Designing a minibinder for a Burkholderia DUF1840 protein

An aspartate sits on a strand of our target, the DUF1840 domain-containing protein from Burkholderia. The starting design, a 90-residue minibinder, holds it three ways: through backbone pairing, a tyrosine hydrogen bond and a lysine salt bridge. All structures and outcomes here are computed predictions, untested at the bench.

Target sequence: MPLRRPGFARPDAGLPASPNRAAQAQQDEKGIVMITFKSKAAQDLDVLKDFAVYVLGLVGKQLGERGVITHDELDHAIAKLEGAVAQAKQERAEHAGHFHEDDVDHAHHEVPPSLAQRVAPFLTMLREAKAGEADVHWGF

Starting binder: SFDFSKLSDEEAYDLFVYLFNGGKRYFESDEELYDFLYENGFIYKEAFYFMNGEPVDGYYDENGEYIKIELSPEARDFFRRAYRVSKRRQ

Backbone model:
Amino acid sequence: MPLRRPGFARPDAGLPASPNRAAQAQQDEKGIVMITFKSKAAQDLDVLKDFAVYVLGLVGKQLGERGVITHDELDHAIAKLEGAVAQAKQERAEHAGHFHEDDVDHAHHEVPPSLAQRVAPFLTMLREAKAGEADVHWGF
Amino acid sequence: SFDFSKLSDEEAYDLFVYLFNGGKRYFESDEELYDFLYENGFIYKEAFYFMNGEPVDGYYDENGEYIKIELSPEARDFFRRAYRVSKRRQ
């Protein structure tokens, strides 16, 4: 049994030496902030803050302390997100021969996810909210 | 494989913070960090979601096909516990 601490060391090592306790403590003190998107027509969706900022930017919204995409705005938000996805798909297809072979040869089993893949849970939530004529909100 | 059941809830949260804010303290390279995340069903940290307190275990590809990420029961429990601590502290 090679492991002493949960999963930080590869099989033959004991407990990993903490190479920098000050840096460890500083990083741990930052914590993780997740943004919860809510709608009465969909399940709550928690998104890491940095990605929440990015995906809201795609639909023309700022994160802020609180916000809403009203049901009247959903068609426009969905169209913006779908447009961003379509543009990214076009650009990826134009460079596919240069990108995919290198990533597969050097990557550990995976190609980086497309924009479509990265936003799909959020886009699904917007579509569910539209179907239910409900707002999507956060920060409350 | 990694035994998440040995972690307390607070240790699970600390590891979760470490993975998302900076993994290099426990790994020699980003390759090792990516290997660790992949072996535990965690593909890309920048697009990680929770839905109703559960880690999202897949996504829809460009053709509308659902691509499932196979999380072990232990990894799923780890993310659930880390999520709960995160919400409690947030």

That aspartate is target D46. Each step mutates the running best binder, initially the starting design.

Step 1. What do Y38->N and F50->H do? Result: the pair is predicted to be very damaging. On the binder's first strand, F50 rests against target M34 and pairs backbones with target D46, while Y38 in helix 2 only grazes target E110. The variant has no reliable binding pose. Histidine may be too polar beside methionine, though either mutation could be responsible.

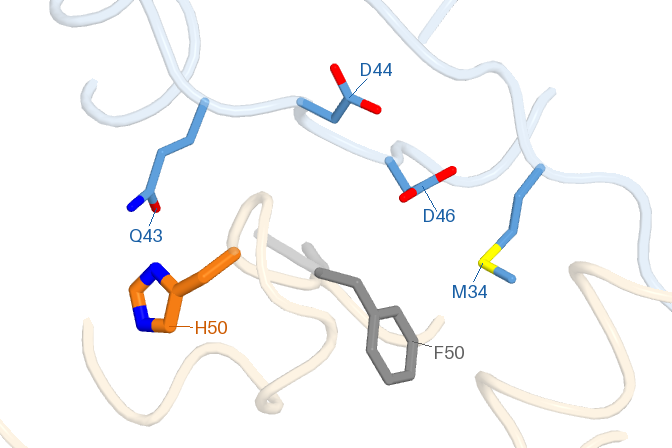
F50->H overlaid on the earlier pose, with the old side chain gray, the new one orange and target M34, Q43, D44 and D46 blue. Here and below, any dashes link polar atoms that lie close in one sampled model; a bond that most other predictions lack is treated as absent in the text.

Step 2. How about L15->V with Y44->H? Result: a much weaker binder is expected. L15 in helix 1 touches target F8, and loop residue Y44 lies along target E110 to P113, making two hydrogen bonds. Both replacements are shorter and may fall short of these partners; the variant cannot be placed with confidence.

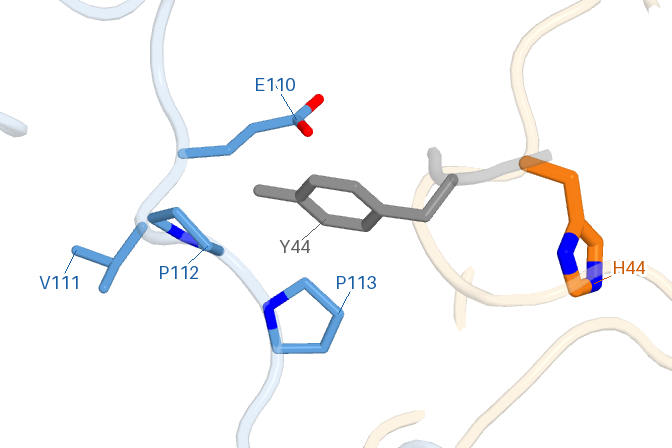
Y44->H overlaid on the earlier pose, beside target E110, V111, P112 and P113.

Step 3. What follows from M51->E and Y59->F? Result: together they are predicted to be severely damaging. These strand residues originally meet target Q43 and Q117, respectively. With no dependable pose afterward, the cost could lie in the added charge, the missing hydroxyl or both.

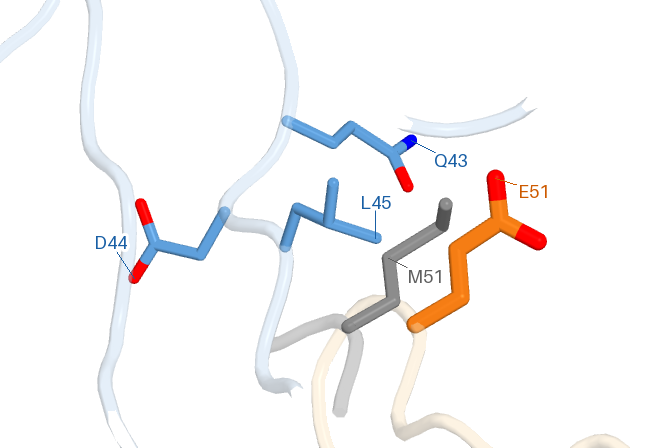
M51->E near target Q43, D44 and L45.

Step 4. How do Y49->S and E62->I fare? Result: this variant is expected to be a weaker binder. Y49 on strand 1 nestles among target L45, V47, F51 and P121 and hydrogen-bonds to the target's R118 backbone, whereas loop residue E62 makes only glancing contact. The new pose is uncertain, but serine probably cannot fill that hydrophobic space.

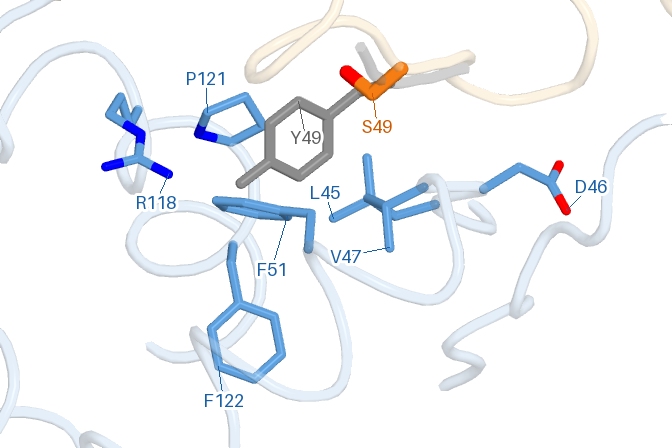
Y49->S among target L45, V47, F51, R118 and P121.

Step 5. What about F2->Y with S86->K? Result: the combination is predicted to be highly damaging. Near the binder's N-terminus, F2 brushes target F8, and S86 in helix 3 skims target I32 and M34. No convincing pose remains, a loss that such light contacts do not explain.

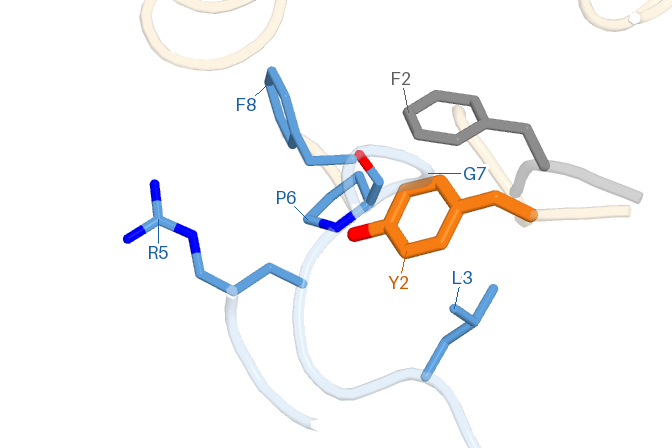
F2->Y overlaid on the earlier pose, near target P6, G7 and F8.

Step 6. Where do R25->L and A47->I lead? Result: a weaker binder is expected. In the binder's loops, R25 hydrogen-bonds to target Q24 and forms a salt bridge with target D28, while A47 touches target R118. Leucine can make neither polar bond, and isoleucine might crowd its neighbor, but there is no trustworthy pose to check.

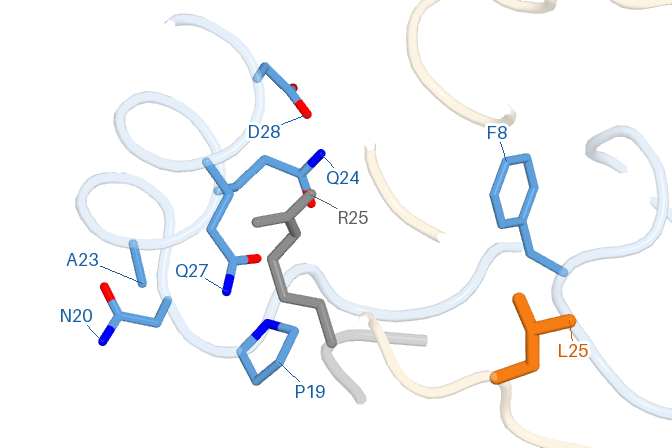
R25->L overlaid on the earlier pose, near target Q24, Q27 and D28.

Step 7. What does Y49->L do alone? Result: it is predicted to be damaging. In a shifted pose, leucine touches target L48 and pairs backbones with target D46, but the tyrosine's hydrophobic contacts and its bond to target R118 disappear. This patch appears to suit a long aromatic side chain.

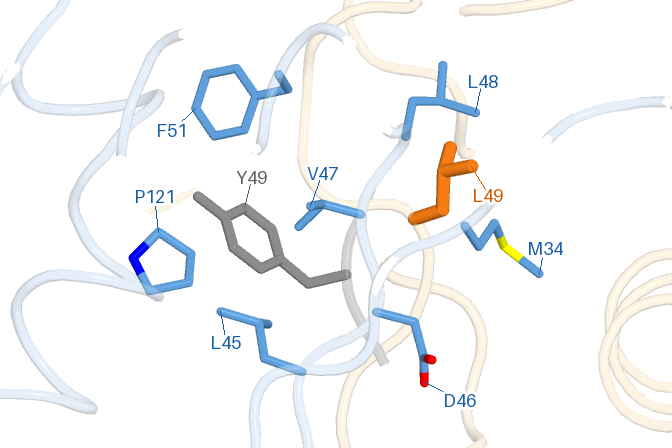
Y49->L among target L45, D46, V47, L48, F51 and P121.

Step 8. How does the binder take Y38->K and K87->R? Result: the pair is predicted to be tolerated, with about no change, and is not kept. K38 has no steady target partner. In helix 3, R87 retains the lysine's hydrogen bond to target T36 but trades the salt bridge with target D46 for a bond to the target's M34 backbone. That may offset contacts lost as the pose moves.

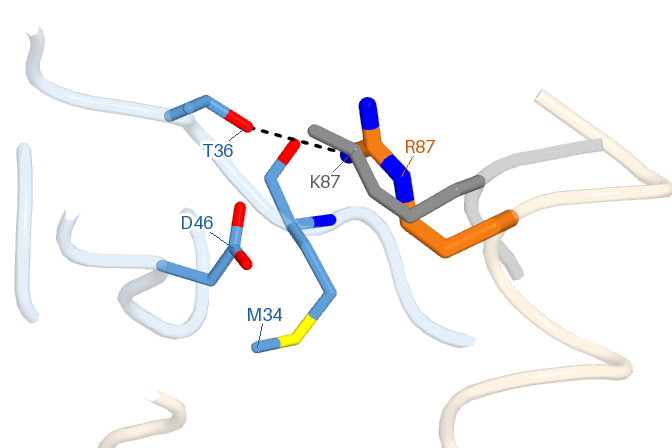
K87->R beside target M34, T36 and D46.

Step 9. What happens with F16->N and Y26->F? Result: the design is expected to be a far weaker binder. F16 in helix 1 leans on target I32, and loop residue Y26 on target F8 and P16. The variant's placement is unresolved. Putting a polar amide against isoleucine seems the harsher change, although it is not tested separately.

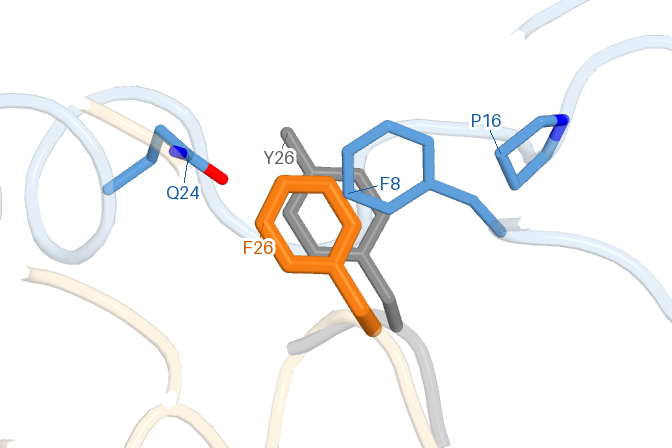
Y26->F overlaid on the earlier pose, near target F8, P16 and Q24.

Step 10. What if E32->N accompanies K87->R? Result: this pairing is predicted to be very damaging. E32 in helix 2 has no lasting target contact, yet no reliable pose survives. Since R87 is tolerated in step 8, suspicion falls on N32 or the combination; the contacts offer no explanation.

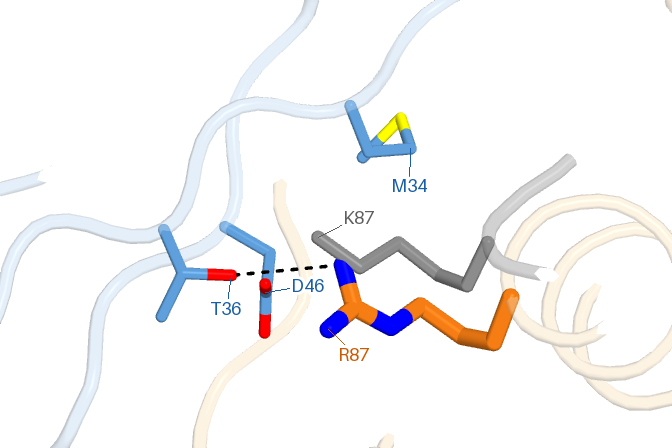
K87->R with target M34, T36 and D46.

Step 11. What comes of V17->D and K45->R? Result: they are predicted to be advantageous, and the variant becomes the running best. In helix 1, D17 keeps the valine's contacts with target G31 and I32 but leaves target D28. Loop residue 45 gives up a faint touch on target L48. As the pose adjusts, binder Y13 settles against target I32 and binder E46 forms a salt bridge with target R118, perhaps outweighing lost hydrogen bonds to target V111 and D44.

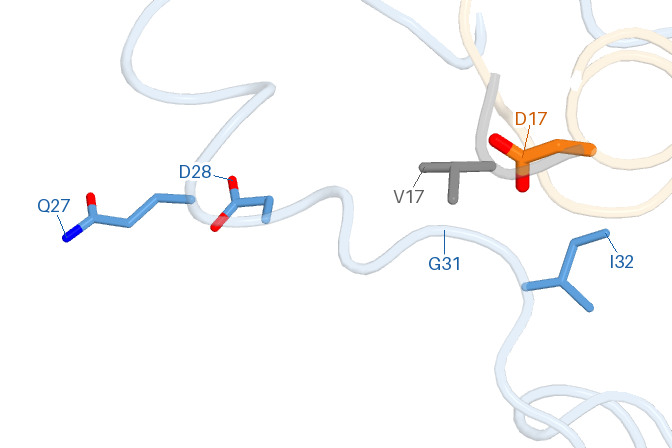
V17->D beside target Q27, D28, G31 and I32.

Step 12. What does the reversal D17->V show? Result: with R45 still present, it is predicted to be damaging. Either residue touches target G31 and I32, but with valine the pose shifts and binder Y13 loses its packing against target I32. Aspartate therefore seems to help indirectly, possibly through how helix 1 sits.

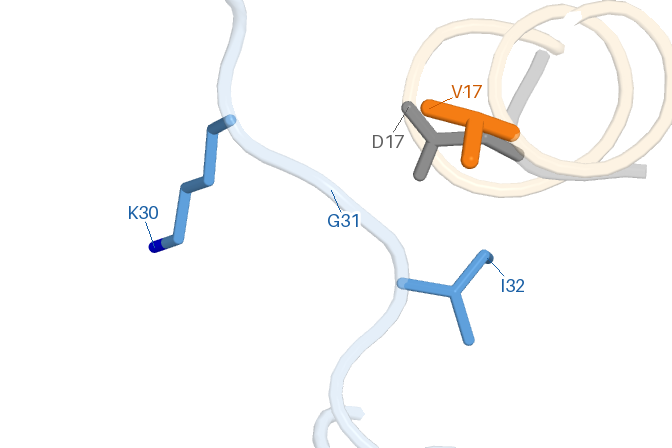
D17->V near target K30, G31 and I32, with the old binder overlaid on the new pose.

Step 13. How does Y49->L behave in this running best? Result: a much weaker binder is expected. Leucine again touches target L48 in place of the tyrosine's whole hydrophobic cluster and hydrogen bond. New polar contacts elsewhere, including a salt bridge from binder E62 to target R92, apparently cannot compensate.

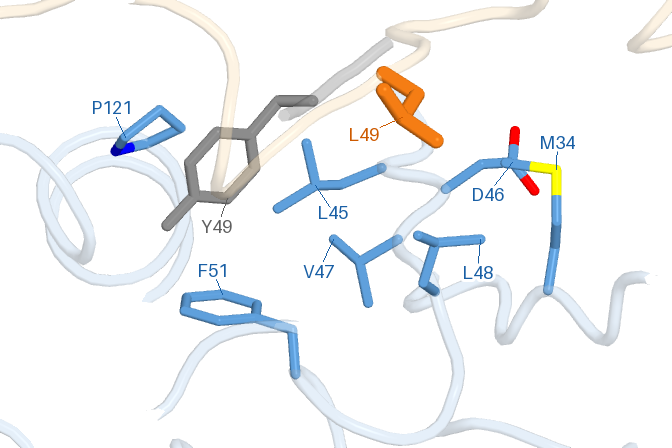
Y49->L beside target L45, V47, L48, F51 and P121.

Step 14. And Y34->F together with Y49->L? Result: the two are predicted to be severely damaging. Y34 in helix 2 has no stable target contact beforehand, and the variant finds no credible pose. Given step 13, losing Y49 is probably explanation enough.

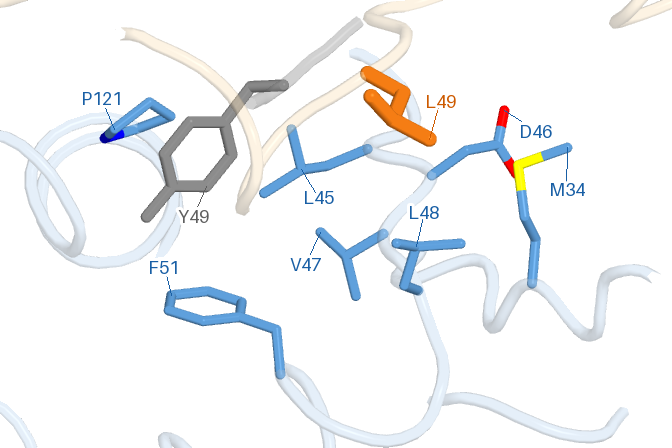
Y49->L with target L45, V47, L48, F51 and P121.

Step 15. What is the effect of Y38->K with I43->P? Result: this design is expected to be a stronger binder, and both mutations carry forward. Position 38 loses its contact with target H108, and neither new residue steadily touches the target. In the shifted pose, binder N52 regains backbone pairing with target D44, and binder E62 forms a salt bridge with target R92. Proline may stiffen its loop usefully, but the credit belongs to the pair.

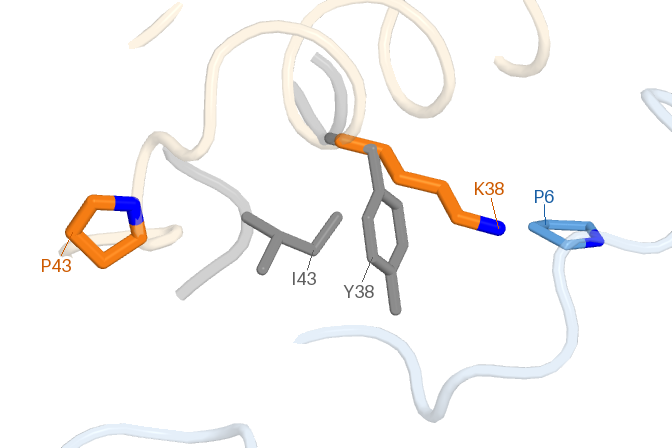
Y38->K and I43->P with target P6, the old binder overlaid on the new pose.

Step 16. How do D35->A and K87->N play out? Result: they are predicted to be highly damaging. D35 in helix 2 has no consistent target partner here, while K87 bonds to target T36 and D46. Short, neutral asparagine cannot keep that salt bridge, a plausible cause, although the variant's pose is undetermined.

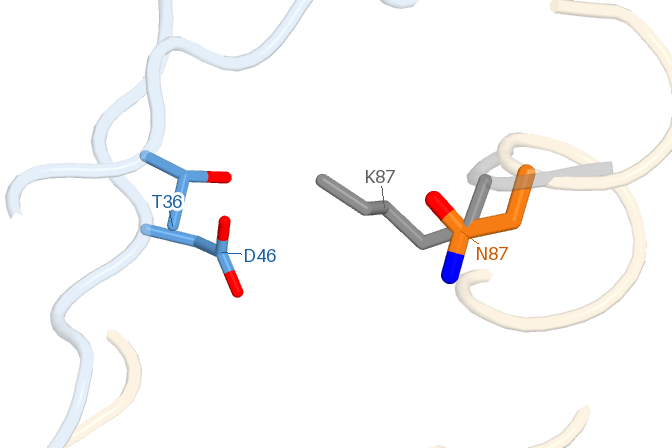
K87->N overlaid on the earlier pose, beside target T36 and D46.

Step 17. What does G58->W do? Result: it is predicted to be highly advantageous and joins the running best. Glycine on strand 2 makes no steady contact, whereas tryptophan lies against P121 and T124 on a target helix. The pose also shifts: binder Y49 reaches target F122, binder Y60 pairs backbones with target Q117, and binder E62 meets target K89. The broad ring seems to extend the hydrophobic patch around Y49.

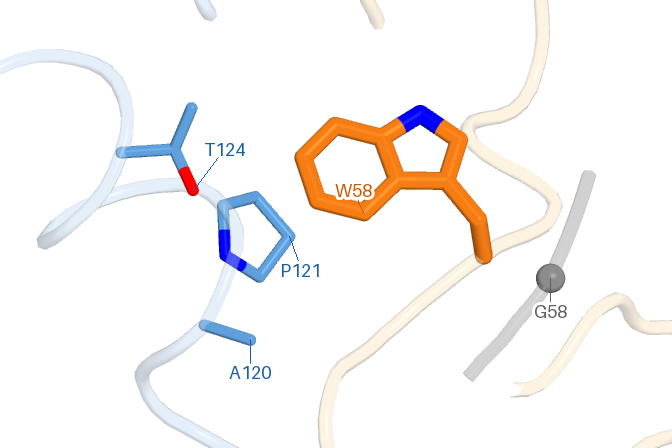
G58->W beside target A120, P121 and T124.

Step 18. What about F36->I? Result: a weaker binder is expected, so F36 stays. Neither side chain in helix 2 holds a target contact, and the shifted pose even adds one, between binder Y44 and target P112. The contacts leave this unexplained; phenylalanine may support the binder's own fold.

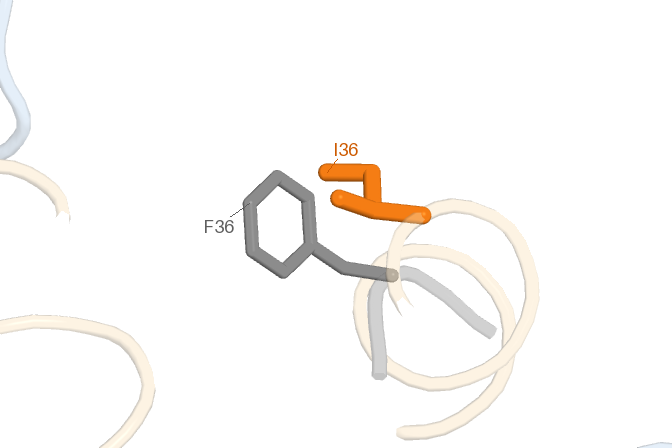
F36->I, with no target residue close enough to draw.

The overall best is the design from step 17, carrying V17->D, Y38->K, I43->P, K45->R and G58->W. It is expected to be a much stronger binder than the start, and its interface is predicted with confidence.

Final binder: SFDFSKLSDEEAYDLFDYLFNGGKRYFESDEELYDFLKENGFPYREAFYFMNGEPVDWYYDENGEYIKIELSPEARDFFRRAYRVSKRRQ

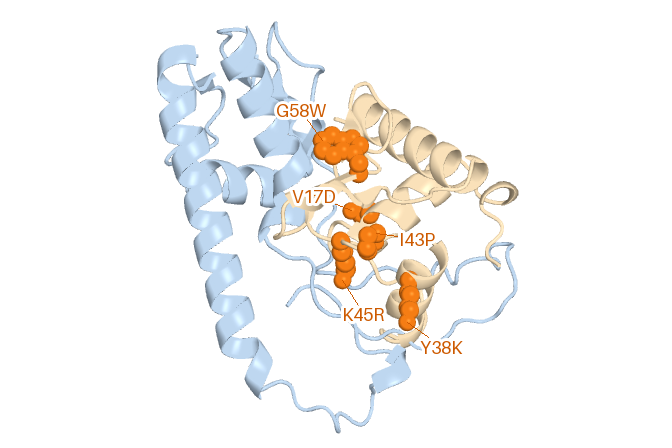
The final complex, with the target pale blue, the binder pale orange and side chains that differ from the start as orange spheres.

So what does this target want? The predictions favor large aromatic side chains on the binder's strands: tyrosine at 49 against target L45, V47, F51, P121 and F122, and tryptophan at 58 over target P121 and T124. They also prefer aspartate to valine at binder position 17, where helix 1 presents Y13 and F16 to target I32. Around target D46, the favored design keeps the binder's F50 backbone pairing, Y83 hydrogen bond and positive charge at 87, though no step isolates their contributions.

The predictions argue against shrinking binder Y49 or replacing binder F36 with isoleucine, even though the latter makes no steady target contact. More tentatively, because the evidence comes from paired mutations, they disfavor polar replacements for binder F16 and F50, histidine at 44, and a short, neutral residue at 87.